Scientist: What is the target?

Colleague: A CP4-like integrase from Halomonas sp. BC04, possibly just one domain of it.

Scientist: The target sequence is: MPPPKKGGMNGGTTTCFPFGALMSHRQTNKLTATAVRNAKSRVRTFRLADGGGLYLEVTPSGGKYWRLKYRFHGKEKRLAIGVYGSKDGDVSLAQARDERDKANKLLAQGSDPSTVK

The starting binder, a nanobody numbered sequentially along its chain, is: EVQLLESGGGLVQPGGSLRLSCAASGRTISSLDMAWFRQAPGKERELVSEIDRGGNTYYADSVKGRFTISRDNSKNTLYLQMNSLKPEDTAVYYCNALDRSGDYGYQYWGQGTLVTVSS

Computed backbone of the complex, before any changes:
């Protein structure tokens, strides 16, 4: 298989991957604004992935939280990005994607996003 | 990739019954957490009932004892039996599937079926 290509105008999407006998790819920007807005609570917390480690966590109480799952020095970590919404201080889908891309660049440089964010 | 089609809505008098159906395609409902939501005019969509992959059920307090969620995996269909209907049950009822087979999932929505309970 050919190596994966970087996305073009895809909302700041990076990536992709190498690597070896390359079979794997990571799709990003999987969520739509409508899907995020319409996500509704269930009995248990659940998570909706956008890709690149970004996901929306939906809690039973109704909160929607952007988080980034990543690995650093062999440990899996999760960065809290913010609360989904449109009020001041809330984080839109587009803003969450910008934060994901910023964090993934720091990771590529060997920095832990949780310490420089 | 999961399509959901509700049916069974209609006009019914208070005290009456209806059975809603949600036919799923694209995936087997045995692998999904299935739910019914409803939205009355001017209100937010609210969870009515859920049946998870393991068969555990949940009901909102407003419908406990009157509504029963069930599924038929051989027909890939979710049901909501609604008894003792009240005017406040009037709403568009939506089928919802939550896929959480991995660490992350996706919600799928049907188009809704209208239930009107009028006195």
């Amino acid at each position: 298989m050919p190596p994966p290509k970087k996305g073009g105008m895809n909302g700041g999407t990076t990536t992709c991957f190498p690597f070896g006998a390359l079979m794997s790819h990571r799709q990003t920007n999987k969520l739509t604004a409508t899907a995020v807005r319409n996500a509704k609570s269930r009995v248990r917390t659940f998570r909706l992935a956008d890709g690149g480690g970004l996901y929306l966590e939906v809690t039973p109480s109704g909160g929607k939280y952007w988080r980034l799952k990543y690995r650093f020095h062999g440990k899996e970590k999760r960065l809290a990005i913010g609360v989904y919404g449109s009020k001041d201080g809330d984080v839109s889908l587009a803003q969450a994607r910008d934060e994901r891309d910023k964090a993934n660049k720091l990771l590529a440089q060997g920095s832990d996003p949780s310490t420089v964010k | 990739e999961v399509q959901l089609l509700e049916s069974g809505g209609g006009l019914v008098q208070p005290g009456g019954s209806l059975r809603l159906s949600c036919a799923a395609s694209g995936r087997t409902i045995s692998s999904l957490d299935m739910a019914w939501f409803r939205q009355a005019p001017g209100k937010e969509r609210e969870l009515v009932s859920e049946i998870d992959r393991g068969g555990n059920t949940y009901y909102a307090d407003s419908v406990k004892g009157r509504f029963t969620i069930s599924r038929d995996n051989s027909k890939n269909t979710l049901y909501l039996q609604m008894n003792s209907l009240k005017p406040e049950d009037t709403a568009v009822y939506y089928c919802n599937a939550l896929d959480r087979s991995g660490d992350y999932g996706y919600q799928y929505w049907g188009q809704g079926t209208l239930v009107t309970v009028s006195s």

Where does it sit?

Colleague: Against a largely basic patch of the target, including loop residues K40, R42 and V43 and strand residues F46, R47, A49, Y55 and K69. All structures and binding effects here are computed, and none has been tested experimentally.

Scientist: Our template, the best design so far, begins as that nanobody. Its A35, in CDR1, grazes the target's R42. Does A35->D weaken the hold?

Colleague: Yes, the predicted hold is reduced, and no reliable pose emerges. Aspartate could complement arginine, but may lack room here.

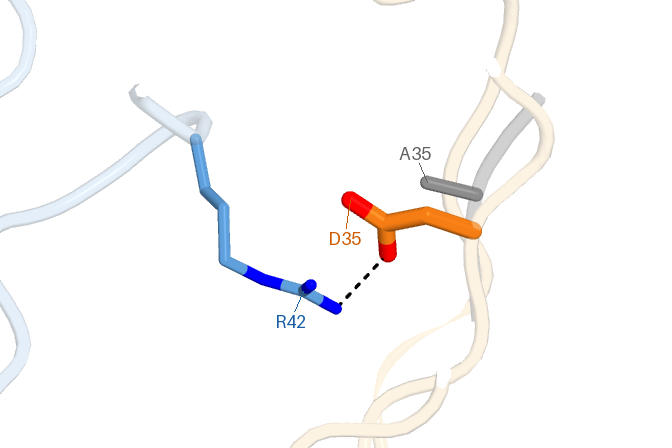
A35->D near the target's R42, with the old side chain gray, the new one orange and target residues blue. Only one of the repeated predictions is pictured each time, with dashes for its possible hydrogen bonds; the description keeps to bonds found in a majority of the models.

Scientist: In CDR2, E50 forms a salt bridge with the target's R42, lies against R42 and V43, and hydrogen-bonds to V43's backbone. Is E50->Q tighter, looser or the same?

Colleague: Looser, by prediction, with the binder's placement uncertain. Glutamine is similar in shape but neutral, so the charge pairing probably matters.

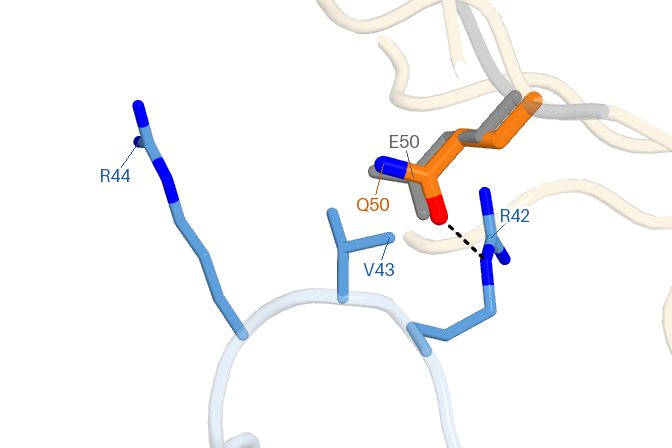
E50->Q beside the target's R42, V43 and R44.

Scientist: Back to A35, at the edge of the target's R42. Do we keep or cut A35->Y?

Colleague: Cut; predicted binding worsens sharply, without a dependable pose. Together with aspartate, this suggests a cramped position.

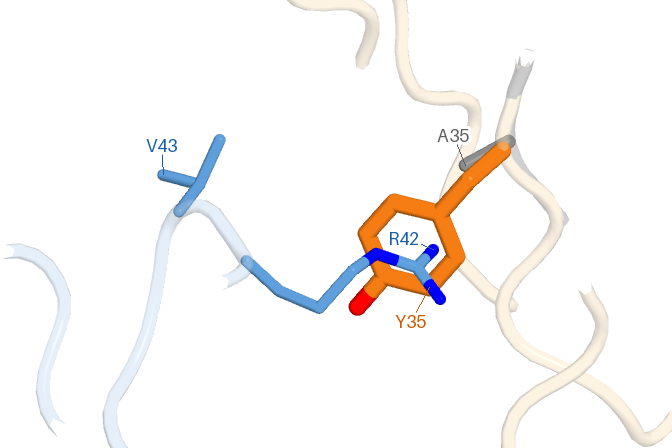
A35->Y laid onto the template's pose, with the target's R42 and V43.

Scientist: Y104, in CDR3, rests against the target's R47, A49, Y55 and K69. Is binding lower or higher after Y104->D?

Colleague: Neither; it is predicted to be essentially the same. Aspartate only brushes A49, and the binder's G105 loses its backbone bond to R47. New hydrogen bonds from the binder's R100 to the target's R44 and T45 backbone may compensate. The template keeps tyrosine.

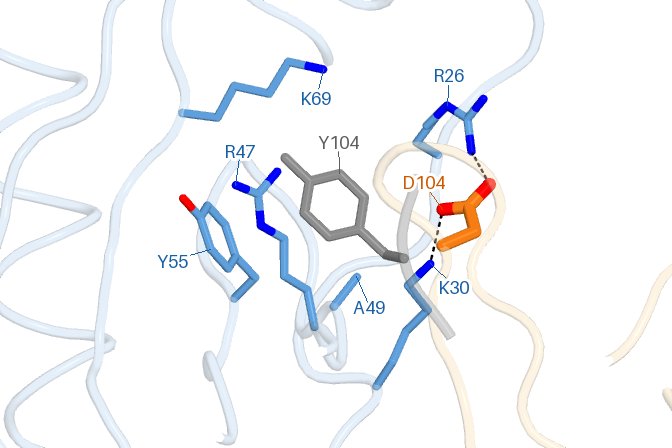
Y104->D among the target's R47, A49, Y55 and K69.

Scientist: Next door, G105 makes that backbone-to-backbone bond with the target's R47. Is G105->D tolerated?

Colleague: Yes, with predicted affinity about unchanged, so the template stays. Aspartate retains the bond, adds another to R47's backbone and touches F46. Possibly offsetting that, the binder's Y104 leaves K69 and its Q107 loses a hydrogen bond to K40's backbone.

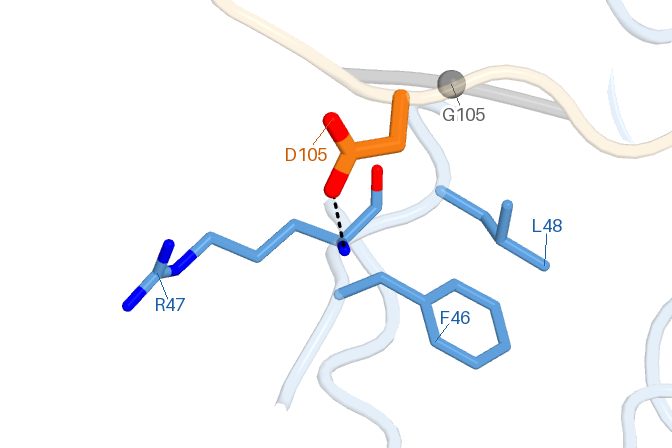
G105->D beside the target's F46, R47 and L48.

Scientist: Explain what G105->A does at the same backbone contact.

Colleague: It enhances predicted binding and becomes the template. Alanine keeps the R47 bond and meets F46, while the binder's R100 bonds to the backbone of R44 and T45, although Y104 and Q107 lose the same contacts as before. A methyl group may steady the loop and suit an aromatic neighbor better than a charge does.

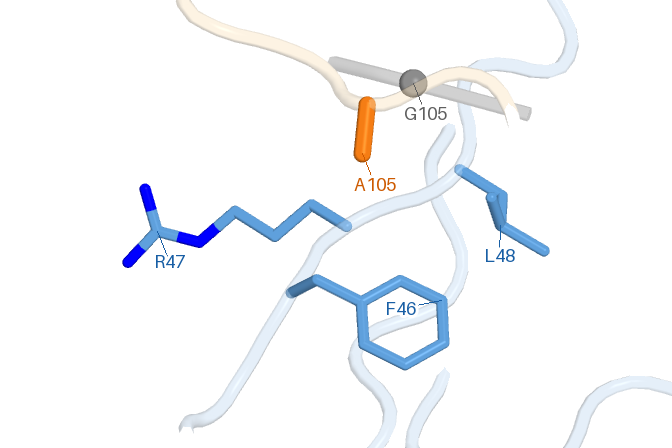
G105->A beside the target's F46, R47 and L48.

Scientist: G102, also in CDR3, has no lasting contact with the target. Does G102->W reduce the hold?

Colleague: No, the modeled hold is about the same. Tryptophan finds no stable partner either, and is not carried forward.

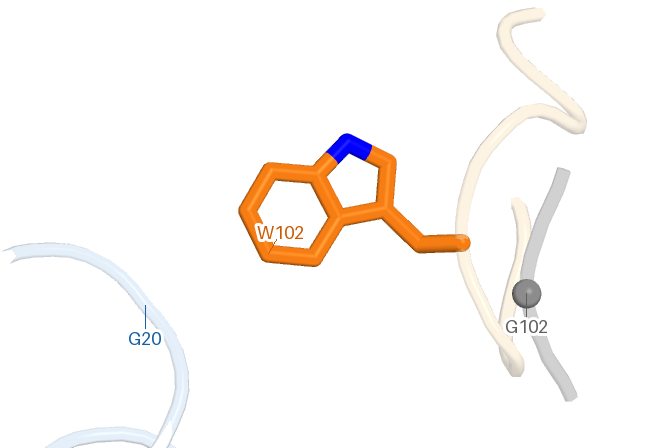
G102->W with the target's G20.

Scientist: Y104 now touches the target's R47, A49 and Y55. What is the verdict on Y104->V?

Colleague: Looser, in the prediction. Valine reaches only A49, and the binder's R100 loses its bond to R44's backbone. Size alone cannot explain this, since aspartate was tolerated in the earlier template.

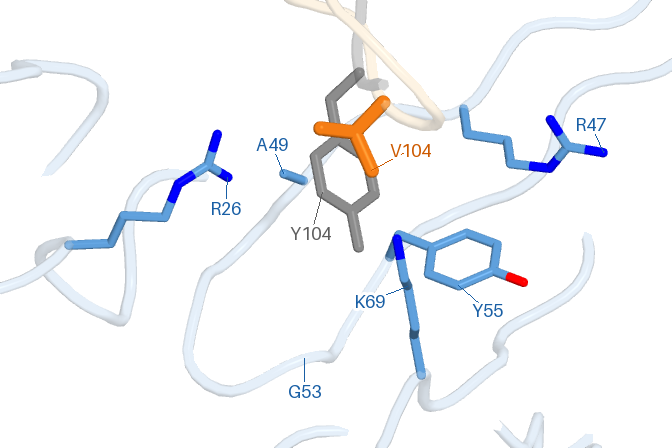
Y104->V near the target's R47, A49 and Y55.

Scientist: CDR3's L98 lies against the target's R42 and F46. Your call on L98->S?

Colleague: Cut; computed binding falls steeply, and no trustworthy pose remains. A small polar side chain probably cannot replace leucine's nonpolar contact with the phenyl ring and the arginine's stem.

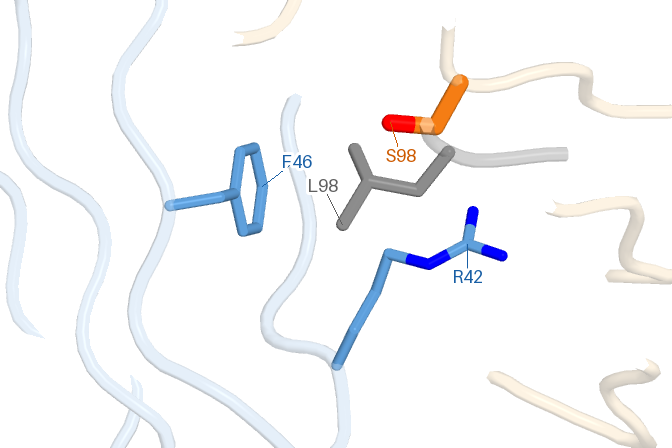
L98->S beside the target's R42 and F46.

Scientist: Y58, in CDR2, leans on the target's V43. Does binding go down or up with Y58->F?

Colleague: Neither, as modeled. Phenylalanine preserves the V43 contact, so the hydroxyl seems dispensable. The template keeps Y58.

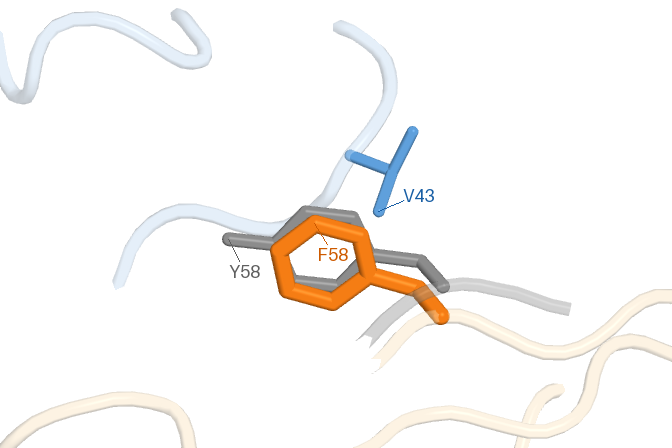
Y58->F beside the target's V43.

Scientist: Is Y104->S tolerated, in place of the ring against the target's R47, A49 and Y55?

Colleague: Yes, predicted affinity stays about level, and the template stands. Serine touches only A49 but hydrogen-bonds to its backbone, while the binder's Q107 regains K40's backbone. Those bonds may make up for the ring.

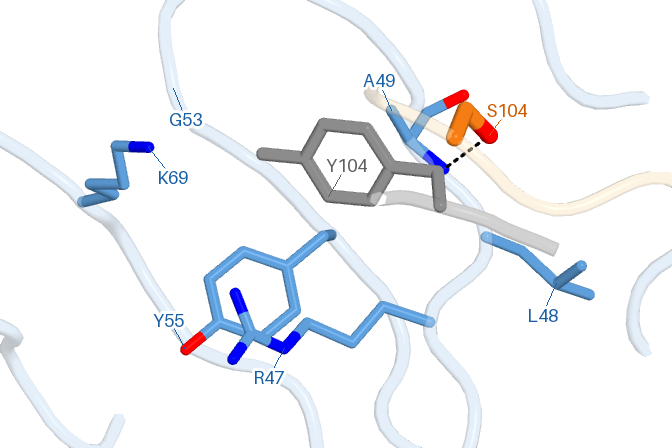
Y104->S near the target's R47, A49 and Y55.

Scientist: In CDR1, D33 bonds to the target's R42 through its backbone and forms a salt bridge with R44. What does D33->S do?

Colleague: It enhances predicted binding and joins the template. The salt bridge goes, but serine keeps the backbone bond and adds a side-chain hydrogen bond to R42. The binder's M34 backbone and A35 also engage R42, and Q107 bonds to K40. A closer fit around R42 seems to outweigh the lost charge pair.

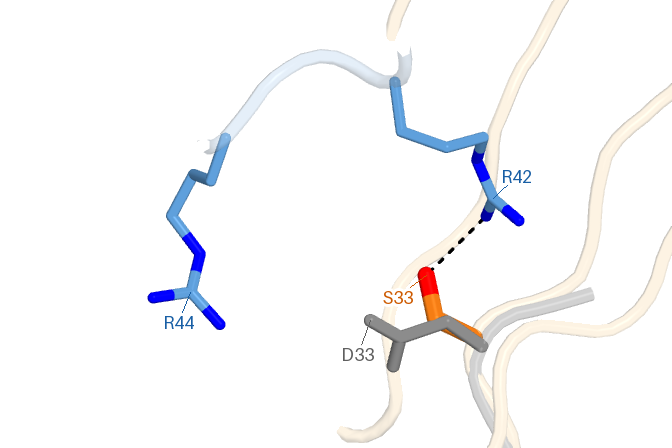
D33->S beside the target's R42 and R44.

Scientist: Y104 still meets the target's R47, A49 and Y55. Does Y104->H loosen the hold?

Colleague: Yes, the modeled hold is reduced. Like valine, histidine touches only A49 and lacks serine's hydrogen bond. Aspartate lacked it too, though, so the contacts explain this position only partly.

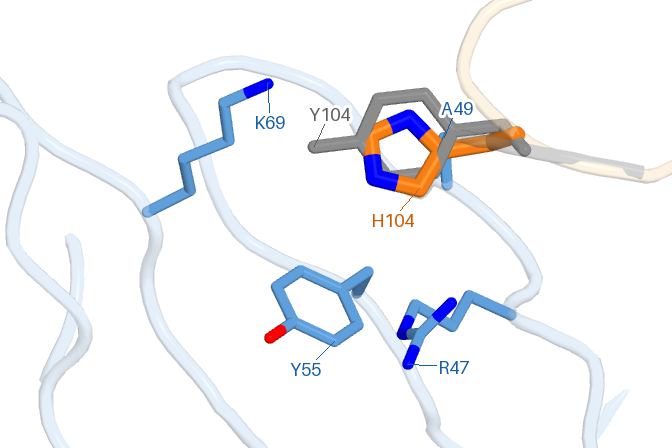
Y104->H among the target's R47, A49, Y55 and K69.

Scientist: G102 remains without a steady partner. On this template, is G102->W tighter, looser or the same?

Colleague: Looser this time, by prediction. Tryptophan again makes no lasting contact, and the binder's D103 even moves away from the like-charged E76 on the target. The contacts don't account for the decline.

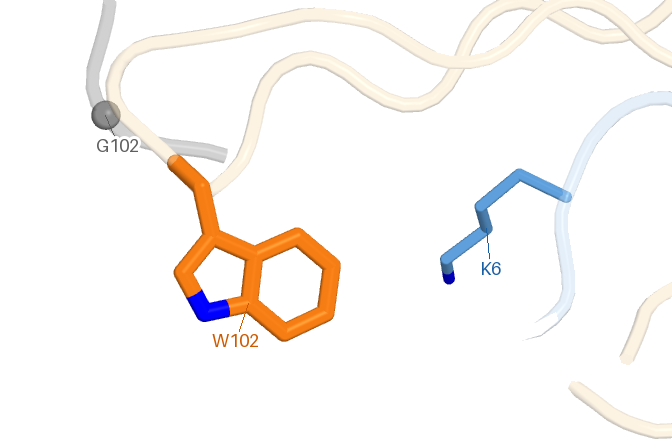
G102->W with the target's K6.

Scientist: CDR3's R100 hydrogen-bonds to the backbone of the target's R44 and T45, but puts its positive charge near R44's. Keep or cut R100->Y?

Colleague: Keep; predicted binding improves, giving a new template. Tyrosine gives up those bonds and settles against F46, which the binder's A105 no longer touches. Aromatic contact and relief from repulsion probably both help, and D103 also moves away from the target's E76.

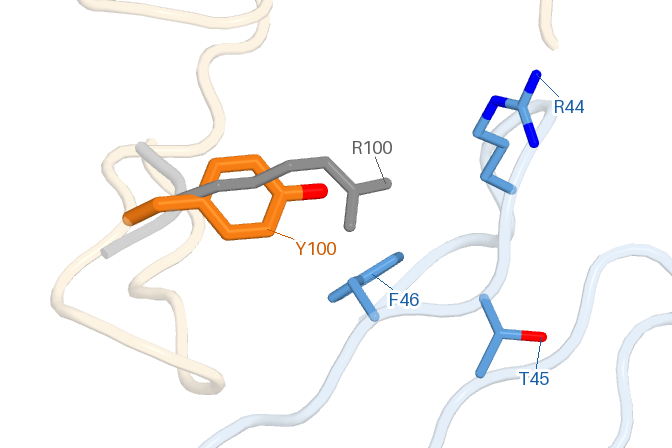
R100->Y beside the target's R44, T45 and F46.

Scientist: S33 bonds to the target's R42 through both backbone and side chain. Is binding lower or higher after S33->V?

Colleague: Much lower, as computed. Only its backbone bond survives, and the binder's M34, A35 and E50 each lose contact of some kind with R42. Valine has no hydroxyl, and its branching may disturb the fit around the arginine.

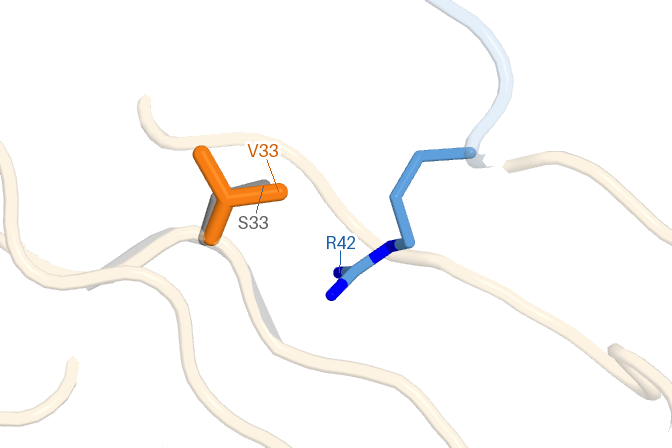
S33->V by the target's R42, with the old binder laid onto the new pose.

Scientist: Is S33->D, which restores the original residue at that R42 contact, tolerated?

Colleague: No, predicted affinity is lost. Aspartate keeps just the backbone bond, and its earlier salt bridge with R44 does not return. This again points to serine's hydroxyl.

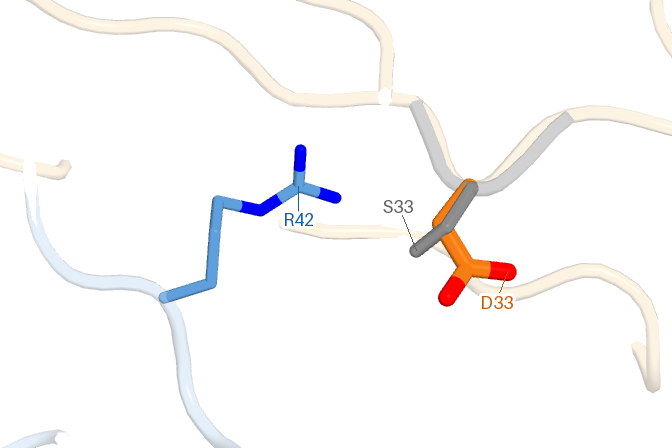
S33->D beside the target's R42.

Scientist: Explain what L98->D does, where leucine meets the target's R42 and F46.

Colleague: It severely impairs predicted binding, leaving the pose unresolved. Even beside an arginine, a carboxylate seems a poor substitute for nonpolar surface.

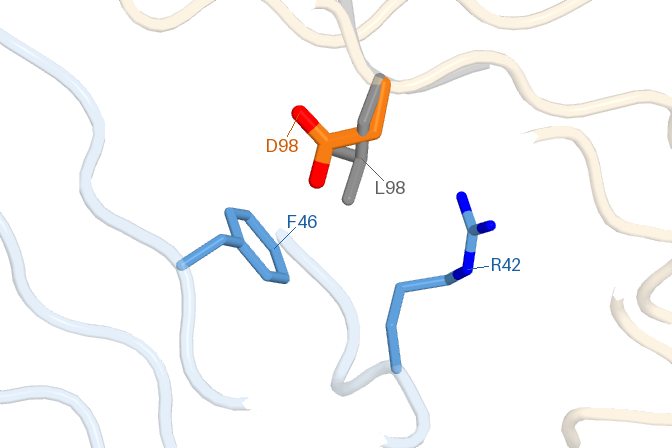
L98->D laid onto the template's pose, with the target's R42 and F46.

Scientist: Does L98->R, against the same two residues, reduce the hold?

Colleague: Yes, the predicted hold drops greatly, again with no credible pose. Repulsion from R42 may contribute, but serine and aspartate fare badly too, so losing leucine's hydrophobic fit is the likelier common cause.

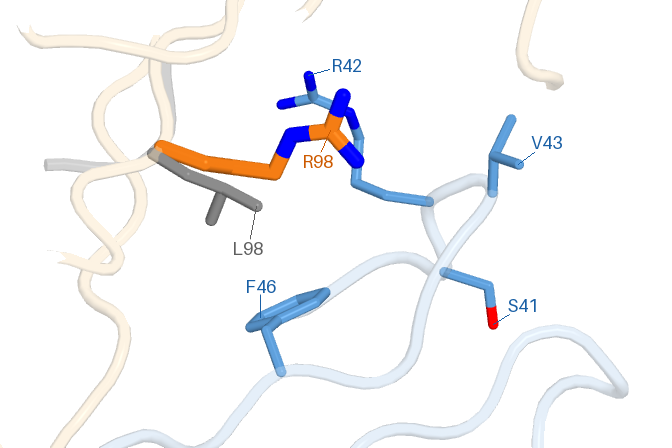
L98->R laid onto the template's pose, with the target's S41, R42, V43 and F46.

Scientist: Which design comes out best overall?

Colleague: The one carrying G105->A, D33->S and R100->Y. It is predicted to bind far better than the start, with a confidently modeled interface.

Its sequence is: EVQLLESGGGLVQPGGSLRLSCAASGRTISSLSMAWFRQAPGKERELVSEIDRGGNTYYADSVKGRFTISRDNSKNTLYLQMNSLKPEDTAVYYCNALDYSGDYAYQYWGQGTLVTVSS

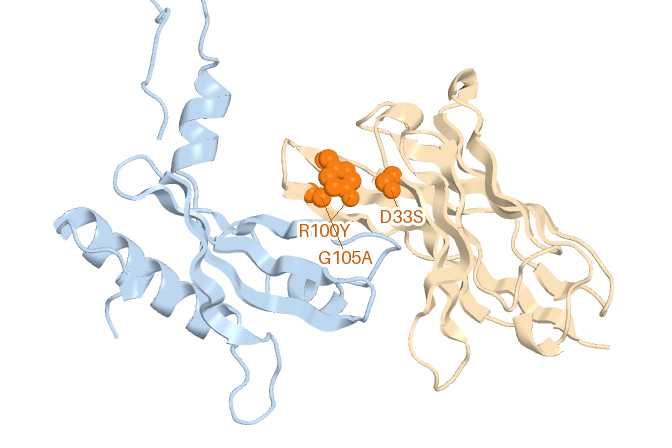
The final complex, with the target pale blue, the binder pale orange and the side chains that differ from the start as orange spheres.

Scientist: So what does this target want from a binder?

Colleague: The predictions favor a close fit around the target's R42: serine at binder position 33 for hydrogen bonding, a small alanine at 35, a negative glutamate at 50 and a hydrophobic leucine at 98. The binder's F37, L47 and N96 also meet R42, though no variant probes them.

Along the target's strand, they favor tyrosine at 100 against F46 and alanine at 105, whose backbone pairs with R47. Either tyrosine or phenylalanine at 58 covers V43. At 104, tyrosine, serine and aspartate fare comparably, while valine and histidine fall short.

They disfavor larger residues at 35, valine at 33, a neutralized 50 and polar or charged residues at 98, and tryptophan at 102 offers nothing. Although the site is basic, no replacement that adds an aspartate improves predicted binding.